# Tuning a nanobody against a Bacillaceae tRNA methyltransferase

The starting design is a nanobody that sits against a mostly helical patch of its target, a tRNA methyltransferase from Bacillaceae. The sequence shown may be just one domain of that protein.

Target: MGIFKQIVNNKINRMSVKELLKYSKKYDVSLTDTQAATLVNIMKEKKVDIFNVEERKELIKKIARVTDQQTARKINQLIQELIAK

Starting design: EVQLVESGGGLVQPGRSLTLSCAASGFTGPIAIAGWYRQAPGKQRELVAAIFLLGTYYADSVKGRFTISRDNAKNSIYLQMNSLRPEDTALYYCAIRPRRGGSGGDYDSSFYWGQGTQVTVSS

Backbone model:
Amino acid sequence: MGIFKQIVNNKINRMSVKELLKYSKKYDVSLTDTQAATLVNIMKEKKVDIFNVEERKELIKKIARVTDQQTARKINQLIQELIAK
Amino acid sequence: EVQLVESGGGLVQPGRSLTLSCAASGFTGPIAIAGWYRQAPGKQRELVAAIFLLGTYYADSVKGRFTISRDNAKNSIYLQMNSLRPEDTALYYCAIRPRRGGSGGDYDSSFYWGQGTQVTVSS
């Protein structure tokens, strides 16, 4: 399980704008190009361990600020599918 | 109850191919994460390949030789193993996490594991 956590965290933290837009479309999450770029820059400034509850909550707050509450809830649900034990 | 049954293991010569199958039952719908792990005697279990929401993963030791795939219609996960080497000898397990539904009901997000299928690569 530990190596899978590293793989997921690495993928999340190093996602390009193009990848983020691709996955947002695939999972029916509305992100503009500007929103995606902003989120990628936030991830570059401070890496997140999405398996850590407090770090994940802070990331979701930032996502909501960049987008909206509904979009943040959809993203949180997708993240929960990755990290549930 | 979710059940996973691996098949396709066996004894093969180096350089040959095998396809492992993992049939899942007791749920319907998308899979959030599917993976193949292996454990050789005296060694730690390692993740060999995975499919998850953000793409695929392969361990360096199998990259280019192994391919993970999924058939949603058959609720099955596959591992195509080409150019097999003696070092690939191990008990291979599949594991899955079903994707959550949209309702707020009680649904299980745990990983489910199979019993394993033995792969032996020897002259």

The binder's CDR2 loop makes most of the contact, laying F52, L53, L54 and Y57 on a largely hydrophobic surface. Binder I33 in CDR1 and L47 in the framework meet target F4, while R97 and R99 in CDR3 reach the target's C-terminal end. Numbering runs sequentially along each chain and follows no antibody scheme.

Every structure and effect here is computed, and none has been confirmed by experiment. Each design adds binder mutations to the working design, meaning the best so far, and is compared with it.

## Design 1

Q: Binder L54 nestles among target K11, I12, M15, Y23 and L82, and its backbone hydrogen-bonds to Y23. What does L54W do?

A: Computed binding goes down. No reliable pose emerges, but tryptophan is probably too bulky for the space that leucine fills.

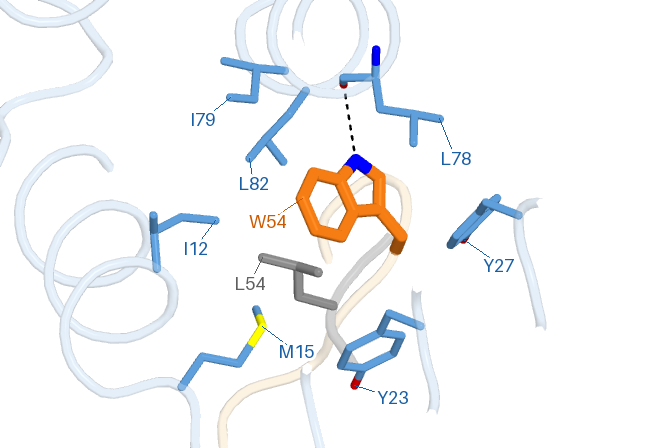
L54W near target M15, Y23 and L82, with the old side chain gray, the new one orange and target residues blue. Here and below, any dashes link polar atoms that lie close in one sampled model; some don't hold up in repeat predictions, and the text doesn't count them.

## Design 2

Q: Binder Y57 rests on target I7, and binder R99 forms a salt bridge with target E81. How does Y57N/R99M fare?

A: The pair is predicted to be strongly deleterious, and the binder cannot be placed with confidence. Losing an aromatic ring, a positive charge or both could be responsible.

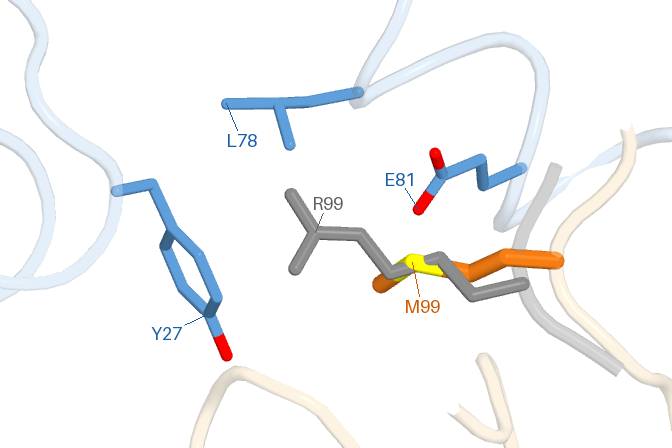
R99M laid onto the working design's pose, near target Y27, L78 and E81.

## Design 3

Q: Binder L53 touches target Y27 and L82, with a backbone hydrogen bond to Y27, while binder Y57 meets target I7. What follows from L53I/Y57F?

A: Predicted binding drops, leaving the pose uncertain. Both mutations are conservative, and this design cannot separate the altered branching from the missing hydroxyl.

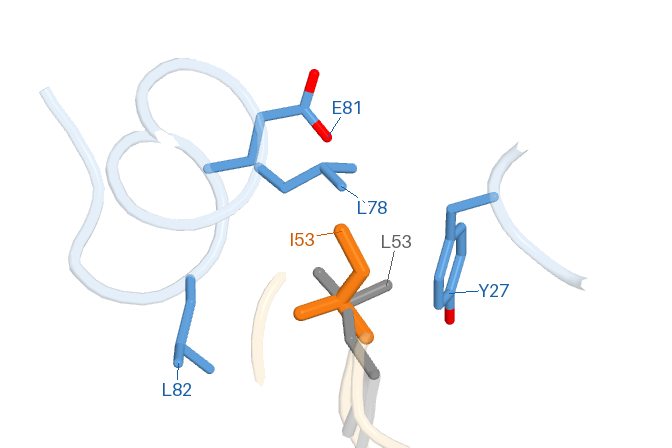
L53I beside target Y27, L78, E81 and L82.

## Design 4

Q: Binder I33 leans on target F4, and binder G55 grazes target Y23. What is the effect of I33M/G55T?

A: It is predicted to be deleterious. There is no dependable structure to inspect, though threonine might restrict the CDR2 turn, or methionine might fit poorly beside target F4.

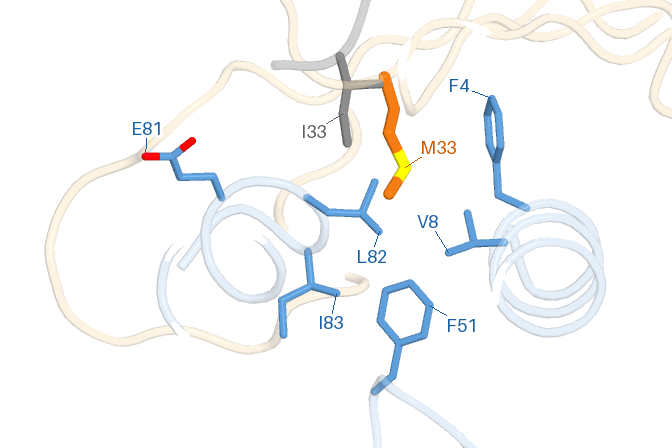
I33M among target F4, V8, L82 and I83.

## Design 5

Q: Binder F52 contacts target I7 and L82, and binder Y57 also covers I7. What happens with F52L/Y57F?

A: Computed binding falls, with no trustworthy pose. Position 52 may need a broad ring, but Y57F, also present in design 3, could be the cause.

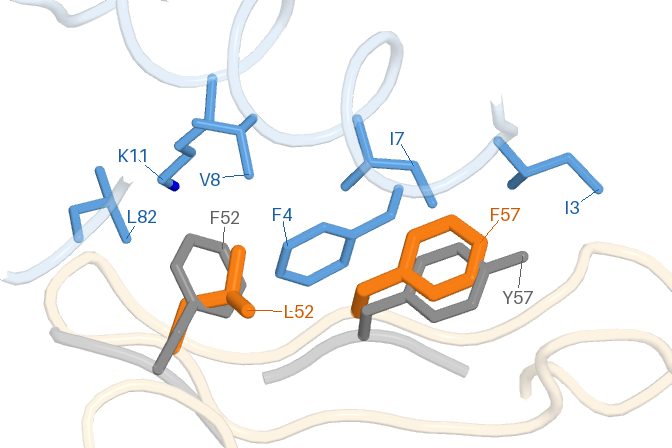
F52L and Y57F with target I3, F4, I7 and L82.

## Design 6

Q: Binder L53 lies against target Y27 and L82, and binder R99 pairs with target E81. Binder R100 and S110 have no lasting contacts. Where does L53W/R99T/R100Y/S110E lead?

A: The set is predicted to be neutral and is not kept. The binder shifts, bringing W53 against target F4, L82 and K85, while the other new residues find no regular partner. Hydrogen bonds to target Q6 and K11 appear elsewhere, perhaps offsetting the lost salt bridge and Y27 contacts.

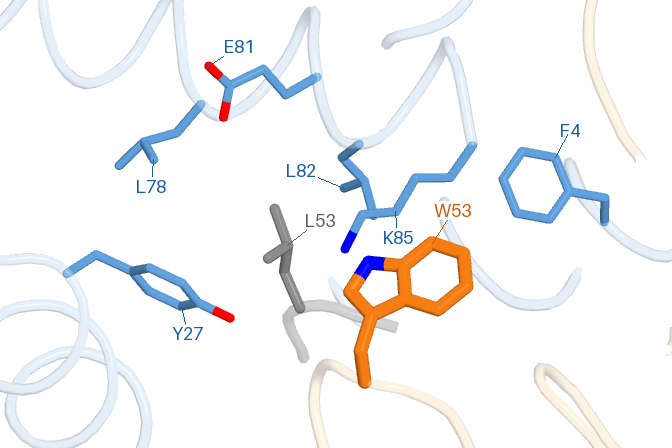
L53W with target F4, Y27, L82 and K85.

## Design 7

Q: Binder L53 meets target L82 and holds target Y27 through both packing and a backbone hydrogen bond. What does L53I do alone?

A: Computed binding goes down, and the pose is unresolved. Isoleucine branches next to the backbone, which may disturb the loop where it bonds to target Y27. This mutation could be enough to explain design 3.

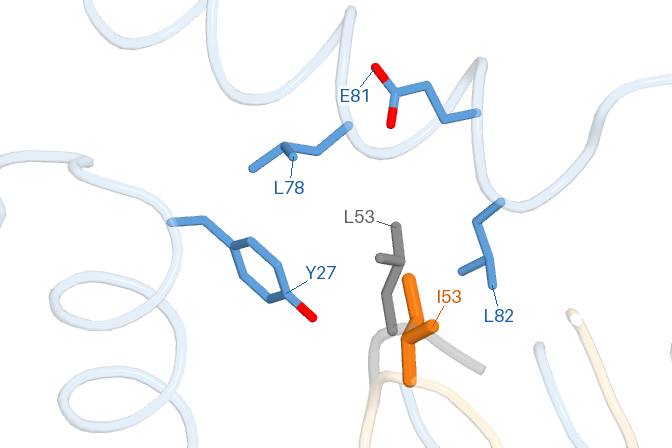
L53I facing target Y27, L78, E81 and L82.

## Design 8

Q: Binder A32 brushes target E81, binder L54 fills the pocket around target M15 and Y23, and binder G102 and S109 lack stable contacts. How does A32N/L54D/G102V/S109Y compare?

A: Computed binding drops steeply, and no convincing complex forms. Burying a charged aspartate in a hydrophobic pocket is the likeliest cause, although the other mutations may contribute.

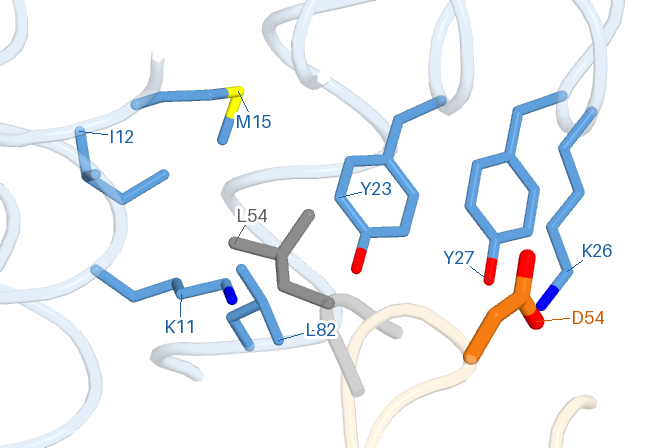
L54D overlaid on the working design's pose, among target I12, M15, Y23 and L82.

## Design 9

Q: Binder I33 sits against the ring of target F4. What comes of I33Q?

A: The mutation is predicted to be beneficial and enters the working design. Q33 touches target L82 and hydrogen-bonds to its backbone, suggesting that an amide satisfies a polar group that isoleucine cannot. Binder L53 and R97 gain contact with target E81, though binder F52 leaves target L82 and R97 loses its hydrogen bond to target A84.

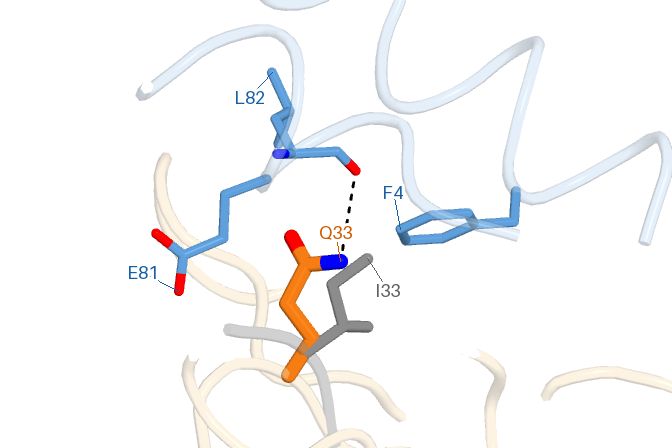
I33Q next to target F4, E81 and L82.

## Design 10

Q: Binder Y57 covers target I7, while binder G102 has no regular partner. What does Y57W/G102Y do?

A: Computed binding goes up, and both mutations are carried forward. W57 spans target I3 and I7, whereas Y102 makes no lasting contact, so the larger ring at 57 is the likelier contributor. Elsewhere, binder Q33 gains target F4 and binder Y107 reaches target Q80 and E81, while binder R97 slips off E81.

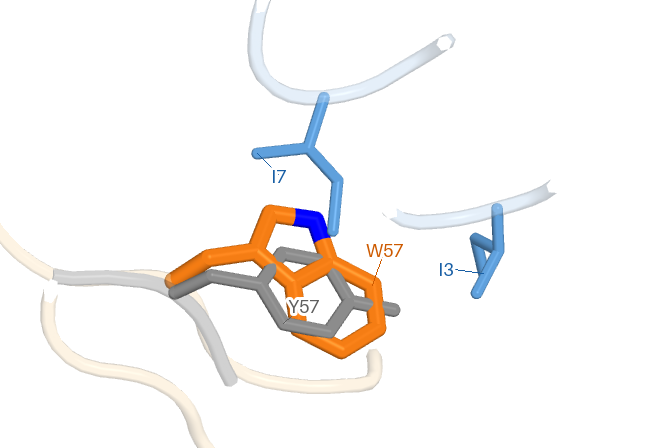
Y57W beside target I3 and I7.

## Design 11

Q: Binder F52 now touches target F4, I7, V8 and K11, and binder L53 meets target Y27, E81 and L82. Binder R99 pairs with target E81, and binder F111 rests on target M1. What about F52Y/L53M/R99K/F111N?

A: The combination is predicted to be beneficial and becomes the working design. Y52 trades target K11 for L82, and M53 adds target L78 while keeping the backbone bond to Y27. K99 only skims target E81, and N111 loses contact. Binder R97 takes over the E81 salt bridge, binder R100 reaches target A84, and binder Y107 loses its contacts. Flexible methionine may fit the helix surface better, but no single mutation can be credited.

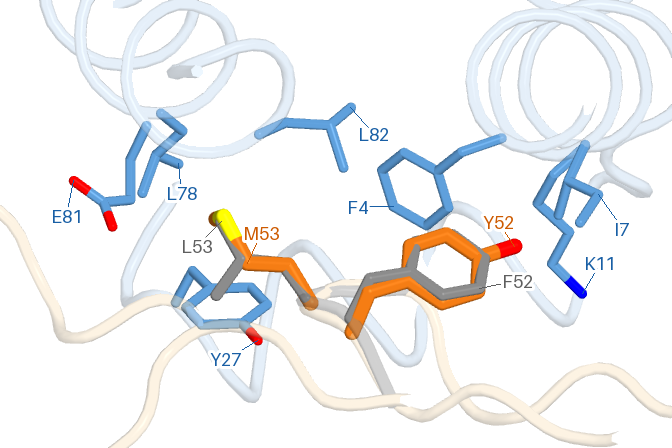
L53M and F52Y with target F4, I7, Y27, L78 and L82.

## Design 12

Q: Binder Q33 touches target F4, binder M53 and L54 cover the patch around target Y23, Y27 and L82, and binder R100 meets target A84. How does Q33F/M53W/L54H/R100H fare?

A: A large fall in computed binding follows, without a credible pose. Since design 6 tolerates W53 in another setting, suspicion falls more on polar histidine in the leucine pocket or bulky phenylalanine at 33.

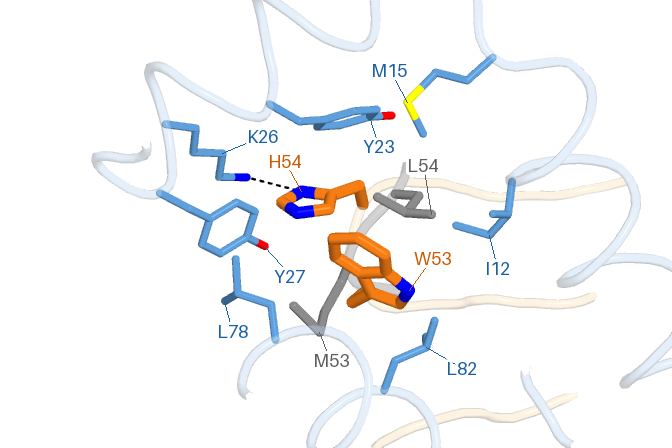
L54H and M53W near target M15, Y23, Y27 and L82.

## Design 13

Q: Binder M53 lies on target Y27, L78, E81 and L82. Binder R97 salt-bridges target E81, hydrogen-bonds to the backbones of E81 and A84, and touches K85. What does M53R/R97K do?

A: It is predicted to be strongly deleterious, and the binder's placement is unclear. Arginine may bring an unwelcome charge to a mostly nonpolar patch, and lysine probably cannot reproduce the hydrogen bonds of R97.

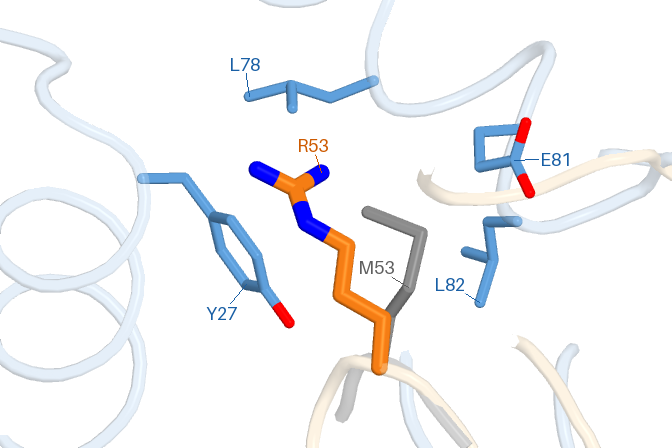
M53R laid onto the working design's pose, beside target Y27, L78, E81 and L82.

## Design 14

Q: Binder A32 lightly touches target E81, and binder L54 sits between target I12, M15, Y23 and their neighbors. What follows from A32F/L54G?

A: Computed binding goes down sharply, with no reliable pose. Glycine would empty the pocket and loosen the loop, consistent with the other losses at 54, though F32 may also interfere.

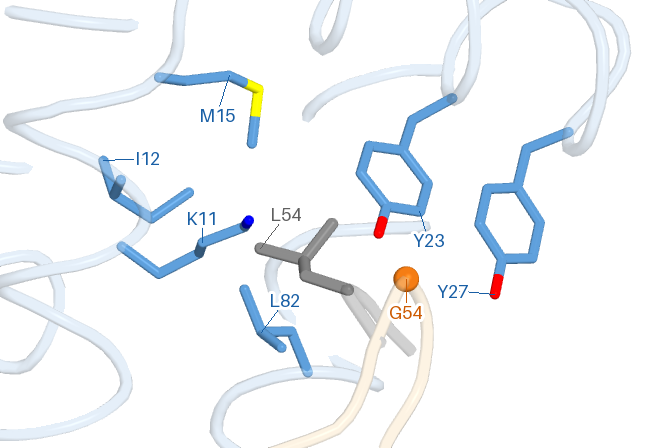
L54G overlaid on the working design's pose, among target I12, M15, Y23 and L82.

## Design 15

Q: Binder S103, in CDR3, makes no sustained contact with the target. What is the effect of S103T?

A: Predicted binding is about unchanged, so the working design stays. T103 also lacks a partner, which probably explains the result. Binder R100 gains contacts with target Q80 and E81 without evident benefit.

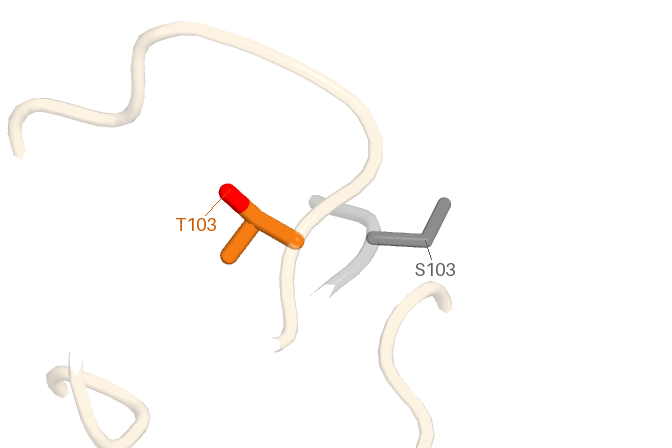
S103T, with no target residue close enough to draw.

## Design 16

Q: Binder W57 now rests on target I7. What happens with W57Y?

A: The reversal is predicted to be deleterious. Y57 still touches target I7, but the pose shifts and binder R97 loses its salt bridge to target E81. This single mutation supports a role for tryptophan in design 10, perhaps because its broader ring steadies the binder's orientation.

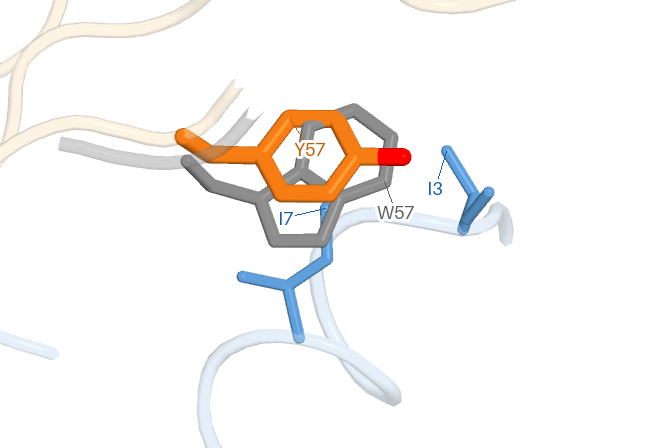
W57Y beside target I3 and I7.

## Design 17

Q: Binder Q33 and W57 meet target F4 and I7, respectively. Binder R97 holds target E81, A84 and K85, and binder R100 also touches A84. How does Q33R/W57Y/R97Q/R100T compare?

A: Computed binding falls a long way, and no pose is dependable. W57Y is already unfavorable alone, and removing the charge at 97 plausibly adds to the cost.

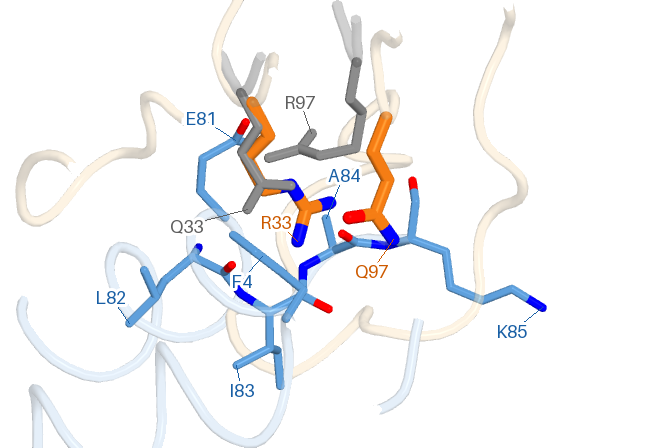
R97Q and Q33R laid onto the working design's pose, near target F4, E81, A84 and K85.

## Design 18

Q: Binder R100 leans on target A84. What does R100N do?

A: The mutation is predicted to be neutral and is not adopted. N100 has no stable contact, the pose shifts, and binder R97 loses its salt bridge. A new contact between binder Y107 and target F4 may compensate.

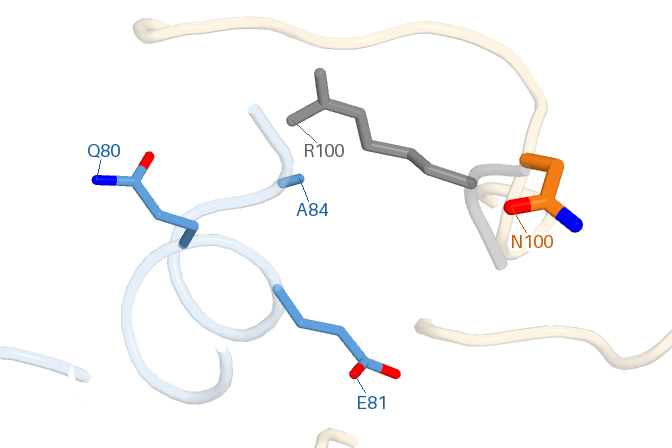
R100N near target Q80, E81 and A84.

## Design 19

Q: Binder Q33, Y52 and W57 together cover target F4, I7, V8 and L82, while binder R100 touches target A84. Where does Q33T/Y52L/W57F/R100S lead?

A: The set is predicted to be strongly deleterious and gives no clear pose. Every side chain shrinks, so thinner packing over target F4 and I7 is a reasonable explanation, though the individual effects are unknown.

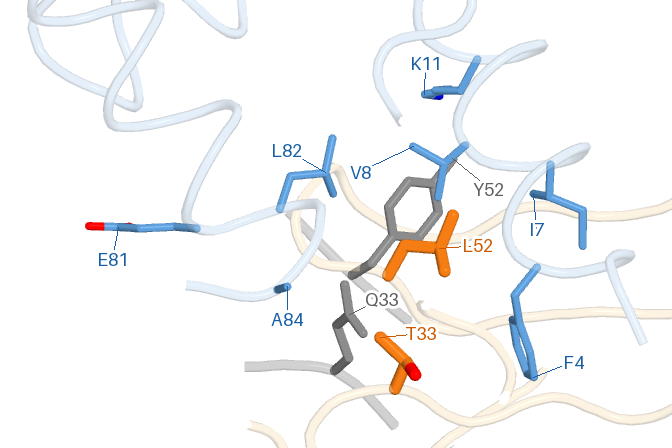
Y52L and Q33T with target F4, I7, V8 and L82.

## What this target wants from a binder

The best overall is design 11, which carries I33Q/F52Y/L53M/Y57W/R99K/G102Y/F111N. Its computed binding is far better than that of the start, and its interface is predicted with moderate confidence.

Final design: EVQLVESGGGLVQPGRSLTLSCAASGFTGPIAQAGWYRQAPGKQRELVAAIYMLGTWYADSVKGRFTISRDNAKNSIYLQMNSLRPEDTALYYCAIRPKRGYSGGDYDSSNYWGQGTQVTVSS

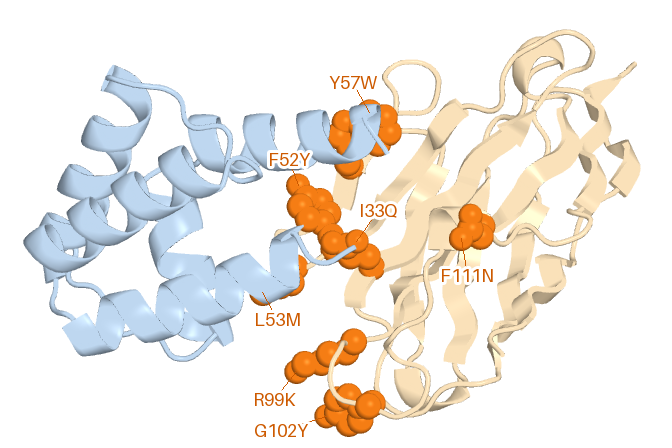
The whole final complex, with the target pale blue, the binder pale orange and side chains that differ from the start as orange spheres.

The predictions favor a hydrophobic CDR2 with closely fitted shapes. Leucine at 54 fills the pocket formed by target K11, I12, M15, Y23 and L82. Methionine at 53 suits the neighboring surface around target Y27 and L78, and the backbone at 53 and 54 hydrogen-bonds to the two target tyrosines. An aromatic ring at 52 and tryptophan at 57 cover the helix bearing target F4 and I7.

Around this core, the predictions favor glutamine at 33, although its initial hydrogen bond is absent from the final design. Arginine at 97 engages target E81 and the nearby backbone, but is never mutated alone. Binder positions 100 and 103 appear more tolerant.

The changes to avoid, on these predictions, are replacing L54, putting isoleucine at 53 and shrinking W57. Evidence from combined mutations also argues, less directly, against a charge at 53, leucine at 52 and giving up R97.